# Fitting a minibinder to a nonpolar patch ringed with charge

A small hydrophobic patch surrounded by charged side chains poses a double problem. A binder has to cover the patch, yet any polar group it shields from water needs a new partner. This site on hypoxanthine-guanine phosphoribosyltransferase from Pseudomonadota is such a surface: a helix mixing alanines and a valine with glutamates and a lysine, bordered by strands and loops.

Target sequence: MLNEIEQVQKNAQLLHSEAEVEAAIDVMAEKINASLASLNPIILCVMNGGIVTAGKLMTKLNFPLTLDAINVSRYGNETRGSTINWLQKPGSDLKNRAILIIDDILDEGLTLEAIYQYCQEQGANQVYSAVLIDKQINKPKPVQADFIGFSVADHYLYGYGMDYKGYLRNAAGIYACA

The starting binder has 68 residues: MSEEARQRIRAPRLADIFQKMIEERLADLPTETRFEAYRELVRLARDVSLTPEEAVRAFEAVVERLLQ

Modelled complex:
């Protein structure tokens, strides 16, 4: 496994340096401050991918907020019925609250769609989402994010929370695998 | 409208405009070049001494310089 991780890194292309990503997070924070400052929102960090983006954003948000987490996974081999496994629902009461979902990437959008539905079913007043990466794929997505760091081509990506087989979430930049 | 309220509307509007220019015109440049544009984006979007039109012209000049 570790030899594979080393080869992935050697062959990867740097798409966005740490400096560029940090600057884009500043831009995201500017927009979030403008939109959510008066709403006292609950931030829902999507585990584990959203950790880095949420941590980097939160210290730049200049308004009252609370933090909670949500942890869902998709079944890799089944599309029958629900494809979402709810590992952890938030402990906060979402009724009549504004929600900001934070994740690392909007890929096909099925996970984000399920989280939007969950928030709405729990009686949330307004639900927003922020993703560091919006991946350009060749099919329509069921949802869009409200705050986006970068729009990137359909690569396998890692860094800033996005993983390769559980590894490389800690890479300081956005990389595309070969 | 208060000065503070105008700033809350002005800065994110300019940031959207400038980010779109980066994505459309600077996509093929090295990531460090785009970093400089993002830094100028935040500075110019927040510069209250500039009208929105002046800020846009200033950012356009940044983009042109980075393309040279």
């Amino acid at each position: 496994m570790l030899n594979e991780i080393e080869q992935v890194q050697k062959n990867a292309q740097l798409l966005h340096s740490e400096a560029e990503v940090e600057a884009a997070i500043d831009v995201m924070a500017e927009k979030i401050n403008a939109s959510l400052a008066s709403l006292n929102p609950i931030i829902l960090c999507v585990m584990n991918g959203g950790i880095v983006t949420a941590g980097k954003l939160m210290t730049k948000l200049n308004f009252p907020l609370t933090l909670d987490a949500i942890n869902v996974s998709r079944y890799g081999n089944e599309t029958r019925g629900s494809t979402i496994n709810w590992l952890q629902k938030p402990g906060s009461d979402l009724k009549n609250r504004a929600i900001l979902i934070i994740d690392d990437i909007l890929d096909e959008g099925l996970t984000l769609e399920a989280i939007y539905q969950y928030c709405q079913e729990q009686g949330a007043n307004q639900v927003y989402s922020a993703v560091l990466i919006d991946k350009q794929i060749n099919k329509p997505k069921p949802v869009q994010a409200d705050f986006i760091g970068f729009s990137v081509a359909d690569h396998y990506l890692y860094g800033y929370g996005m993983d390769y087989k559980g590894y490389l979430r800690n890479a300081a930049g956005i990389y595309a695998c070969a | 409208m208060s000065e503070e309220a105008r700033q809350r509307i002005r800065a994110p509007r300019l940031a959207d405009i400038f980010q779109k220019m980066i994505e459309e015109r600077l996509a093929d440049l090295p990531t460090e070049t785009r970093f400089e544009a993002y830094r100028e984006l935040v500075r110019l979007a927040r510069d209250v001494s500039l009208t929105p039109e002046e800020a846009v012209r200033a950012f356009e000049a940044v983009v042109e310089r980075l393309l040279q």

The binding outcomes and structures here all come from a model, and none has been measured. Each mutant makes a substitution in the incumbent, the best binder so far, and is compared with it.

## 1. R46G

Binder R46, in helix 2, forms a salt bridge with target E30. What happens when glycine replaces it?

Result: The mutant is predicted to bind more weakly. Its pose is uncertain, but glycine cannot form the bridge and may also loosen the helix.

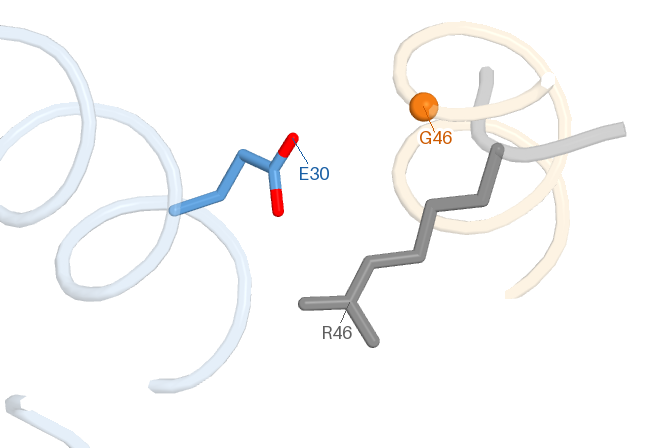
R46G near target E30, with the old side chain in gray, the new one in orange and target residues in blue. The close-ups each come from a single predicted structure, whose polar contacts are dashed; only those that persist from model to model count as bonds in the text.

## 2. F35I

F35, in binder helix 2, rests against target A19, E20 and A23. How does isoleucine compare?

Result: Predicted binding is weaker. No reliable placement emerges, though a side chain that branches next to the backbone may fit this helical position poorly.

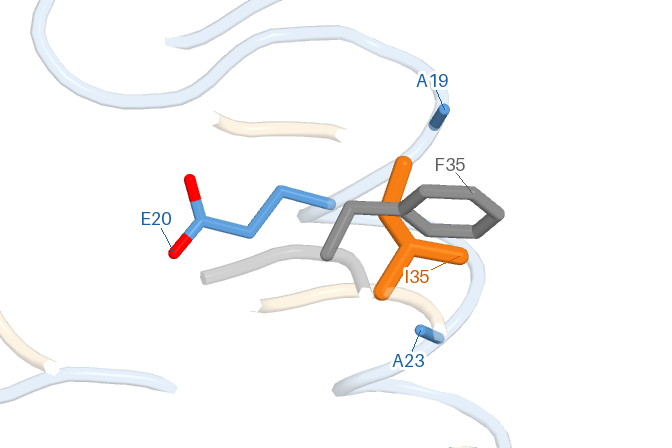
F35I beside target A19, E20 and A23.

## 3. D16W

In binder helix 1, D16 pairs its charge with target K31. What does tryptophan do here?

Result: D16W is predicted to bind more weakly. The model cannot settle on a pose, and trading a salt bridge for a bulky neutral ring is a plausible cause.

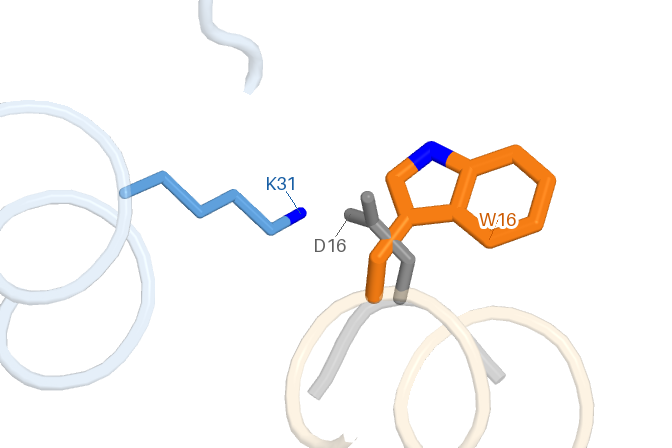
D16W beside target K31.

## 4. Q19W

Binder Q19, also in helix 1, hydrogen bonds to target K31 and the backbone of target G149. How does tryptophan fare in its place?

Result: The model predicts far weaker binding, with no dependable geometry. Tryptophan probably cannot stand in for a slim amide that both donates and accepts hydrogen bonds.

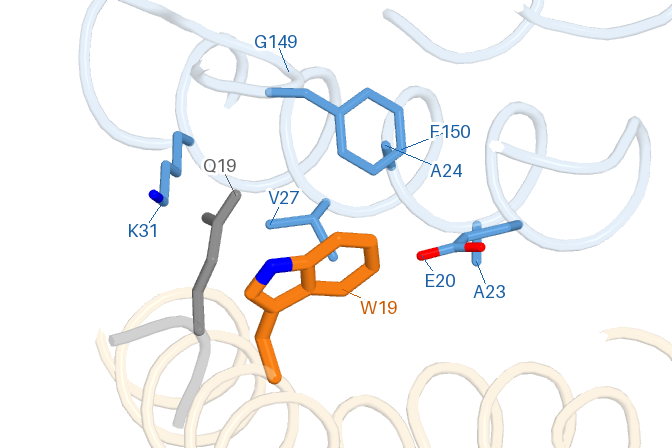
Q19W among target residues including V27, K31, G149 and F150.

## 5. T31N

T31, in binder helix 2, nestles against target S17 and hydrogen bonds to its side chain, its backbone and target E20. What if it becomes asparagine?

Result: This mutant is predicted to bind far more weakly. Its contacts are unresolved, but asparagine likely holds its polar atoms in different places from threonine's hydroxyl.

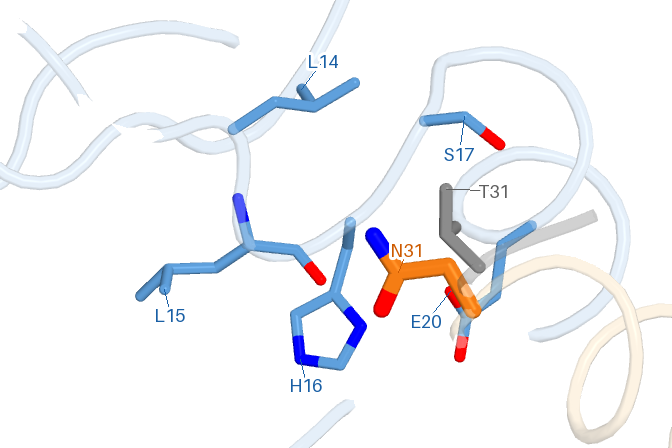
T31N with target L14, L15, H16, S17 and E20.

## 6. T31P

What about proline at binder T31, where threonine bonds to target S17 and E20?

Result: Far weaker binding is predicted, and the pose is again unreliable. Proline has neither a hydroxyl nor a backbone NH, so both substitutions suggest a need for threonine's particular bonding geometry.

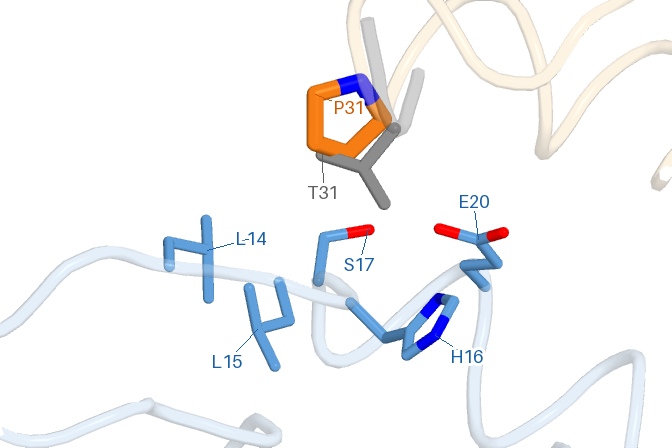
T31P with target L14, L15, H16, S17 and E20.

## 7. P12G

P12, in binder helix 1, leans on target A34. What follows from swapping it for glycine?

Result: P12G is predicted to bind far more tightly and becomes the incumbent. G12 only grazes target E30, K31 and A34, but binder R8, D16 and Q19 gain packing against target A37, K31 and V27, respectively. Removing the rigid ring may let helix 1 settle closer.

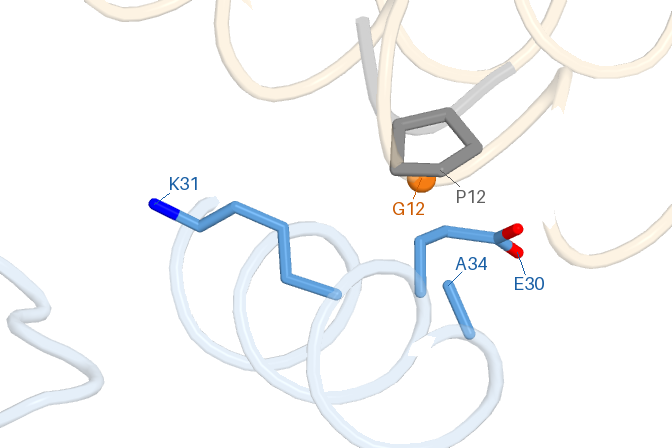
P12G near target E30, K31 and A34.

## 8. F35D

Binder F35 covers target A19, E20 and A23. How does a negatively charged aspartate do there?

Result: The prediction is for much weaker binding. There is no trustworthy pose, but aspartate would probably repel target E20 and be costly to bury against alanines.

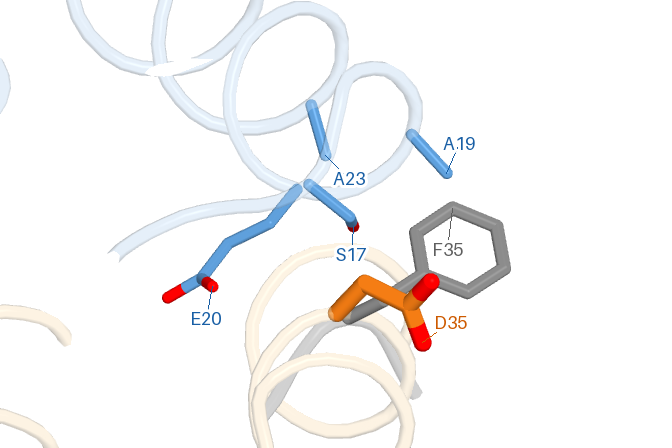
F35D with target S17, A19, E20 and A23.

## 9. F35A

What if the same binder ring, lying on target A19, E20 and A23, is trimmed to alanine?

Result: The mutant is predicted to bind more tightly, making P12G+F35A the incumbent. A35 still meets target A19 and E20. Binder E32 gains a hydrogen bond to target S17 and binder V42 reaches target D26, although binder Q19 loses its packing with target V27. A small side chain seems to let helix 2 sit more snugly.

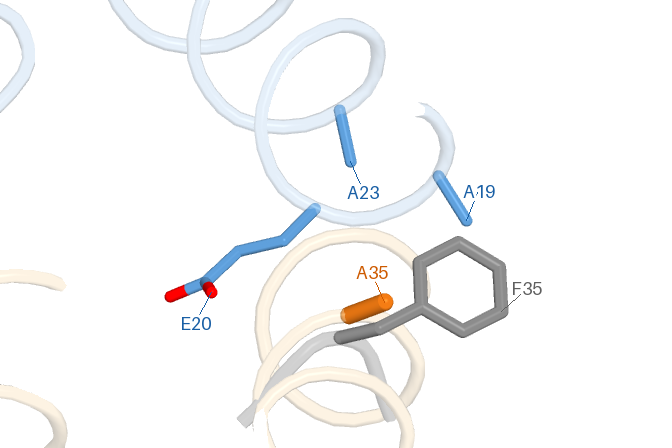
F35A beside target A19, E20 and A23.

## 10. R34Y

R34, in binder helix 2, lies against target E20, forms a salt bridge with it and hydrogen bonds to the backbone of target L15. What does tyrosine change?

Result: Binding is predicted to be far weaker. The arrangement is uncertain, but a neutral ring is unlikely to replace arginine's charge and flexible reach.

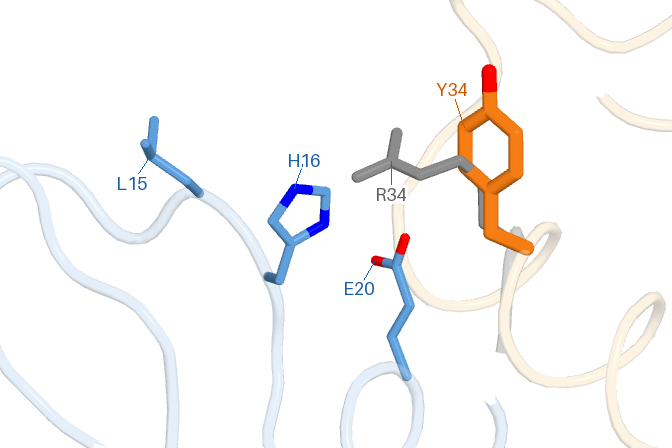
R34Y with target L15, H16 and E20.

## 11. A35L

Binder A35 contacts target A19 and E20. How does the larger leucine compare?

Result: A35L is predicted to bind more weakly. Leucine packs against target A19 alone. Binder Q19 regains target V27, while binder V42 loses target D26, suggesting that bulk nudges helix 2 away.

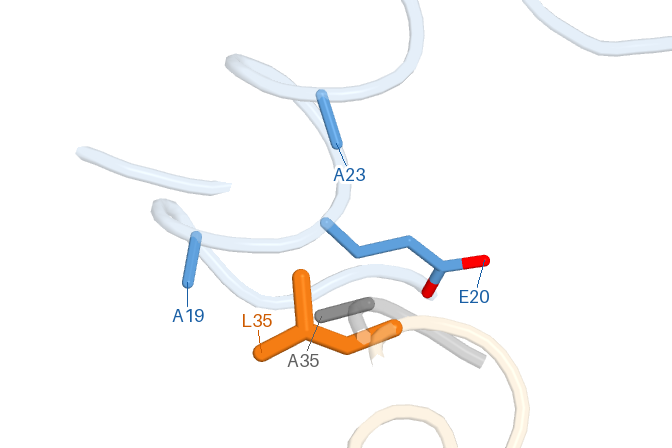
A35L beside target A19, E20 and A23.

## 12. R8Y

R8, in binder helix 1, lies along target N33 and A37. What happens with tyrosine here?

Result: Predicted binding weakens sharply. Tyrosine keeps target N33 and hydrogen bonds to target N62, but loses target A37. The new bond apparently does not make up for arginine's packing or charge.

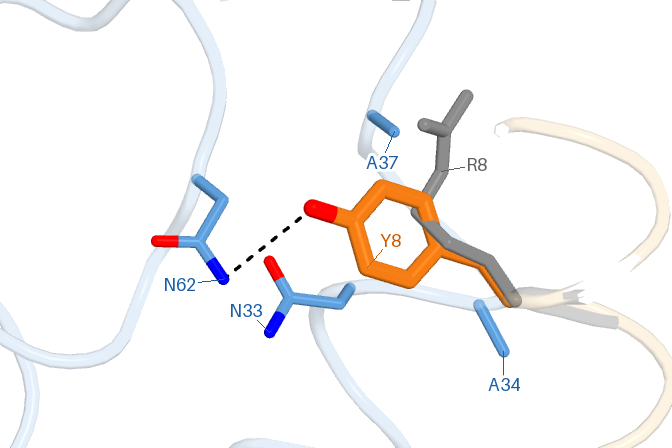
R8Y with target N33, A34, A37 and N62.

## 13. A15K

A15, in binder helix 1, just brushes target V27, E30 and K31. What does lysine do in this gap?

Result: The mutant is predicted to bind much more weakly, and the model cannot place it reliably. Despite the nearby target glutamate, lysine may be too long or too close to target K31.

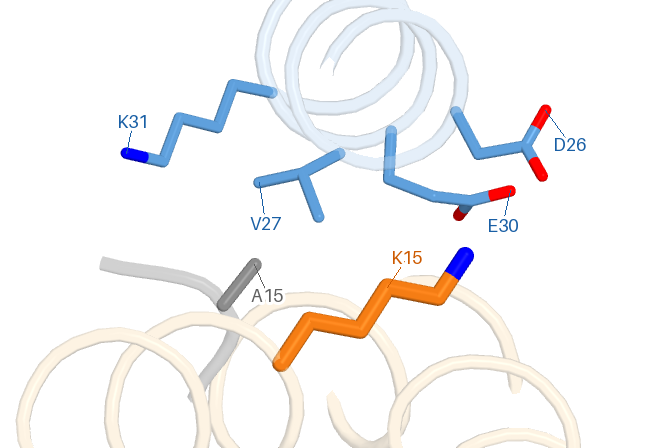
A15K near target D26, V27, E30 and K31.

## 14. A15D

And if binder A15, lightly touching target V27, E30 and K31, takes the opposite charge as aspartate?

Result: It too is predicted to bind far more weakly. D15 only skims target E30 and K31, binder R8 loses target N33 and A37, and binder V42 loses target D26. This spot probably accommodates neither charge well.

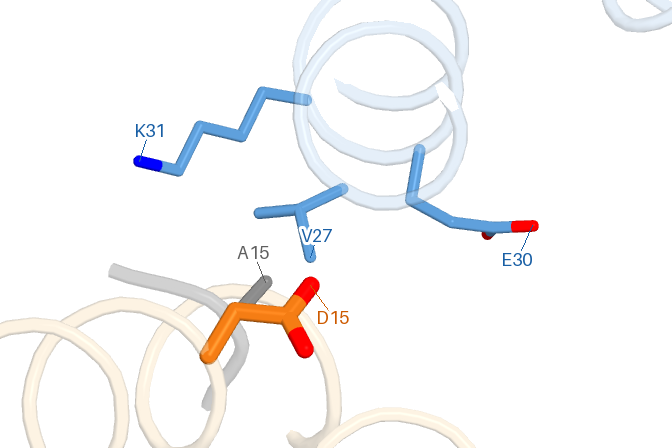
A15D near target V27, E30 and K31.

## 15. R39E

R39, in binder helix 2, makes glancing contact with target A19 and A23. What does reversing its charge with glutamate do?

Result: Predicted binding is essentially unchanged, so the incumbent keeps arginine. E39 merely grazes target A23, consistent with a position that contributes little.

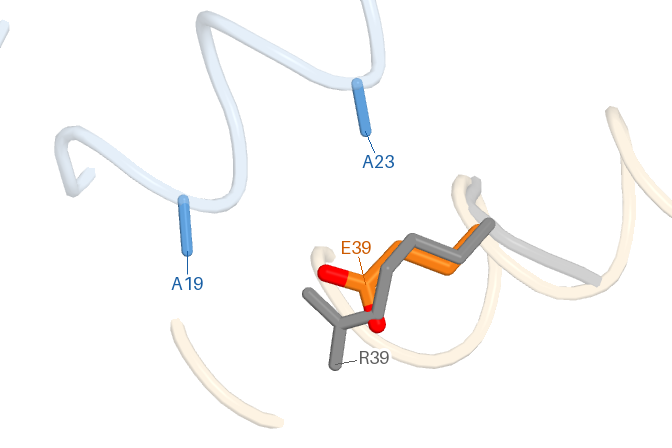
R39E near target A19 and A23.

## 16. L41A

L41, in binder helix 2, presses against target V27. What comes of shortening it to alanine?

Result: L41A is predicted to bind far more tightly and joins the incumbent. A41 hardly reaches target V27, but binder Q19 packs there again. Leucine may have been crowding the space around that valine.

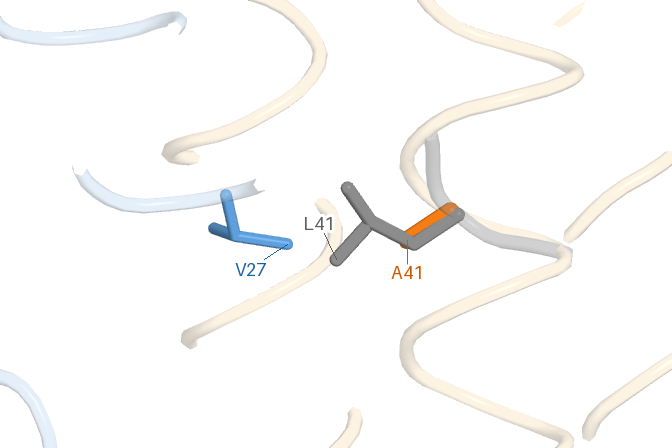
L41A beside target V27.

## 17. A35I

Binder A35 still sits against target A19 and E20. How does isoleucine fare in this background?

Result: The model predicts far weaker binding. Isoleucine keeps those contacts, but binder T31 loses its packing and hydrogen bonds with target S17. The branched side chain likely displaces that threonine, one helical turn away.

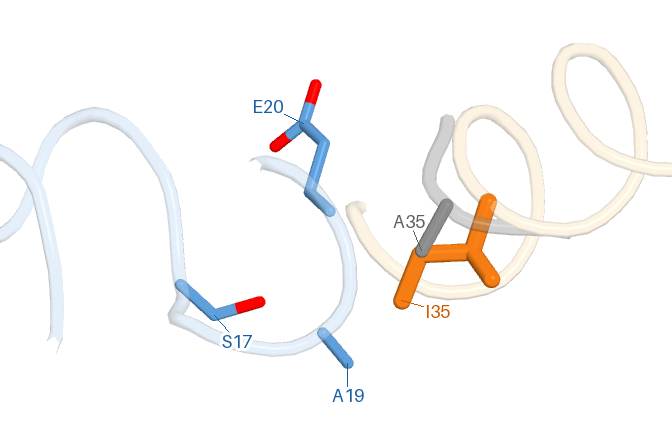
A35I with target S17, A19 and E20.

## What this target wants from a binder

The best design overall is P12G+F35A+L41A, which has a confidently modelled interface and is predicted to bind far more tightly than the start.

Its sequence: MSEEARQRIRAGRLADIFQKMIEERLADLPTETRAEAYREAVRLARDVSLTPEEAVRAFEAVVERLLQ

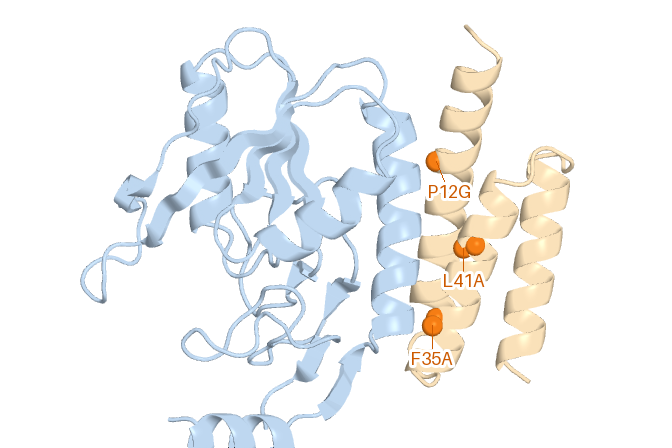
The final complex, with the target in pale blue, the binder in pale orange and the side chains that differ from the start as orange spheres.

In the modelled complex, binder Y38 covers target A23, A24, V27 and F150, with binder V42 alongside on target D26 and V27. Neither was varied, so their importance is inferred from structure alone.

Around this center, the predictions favor closely matched polar side chains. Binder helix 2 supplies T31 for target S17 and E20, R34 for target E20 and the L15 backbone, and R46 for target E30. Helix 1 supplies D16 and Q19 for target K31, and R8 to lie along target N33 and A37.

Between these anchors, the predictions favor small residues: glycine at binder position 12 and alanine at 15, 35 and 41. They disfavor charge at 15, bulk or an acid at 35, and aromatic rings in place of the polar residues at 8, 16, 19 and 34. On this surface, a side chain that touches less can improve predicted binding, apparently by letting its neighbors reach their partners.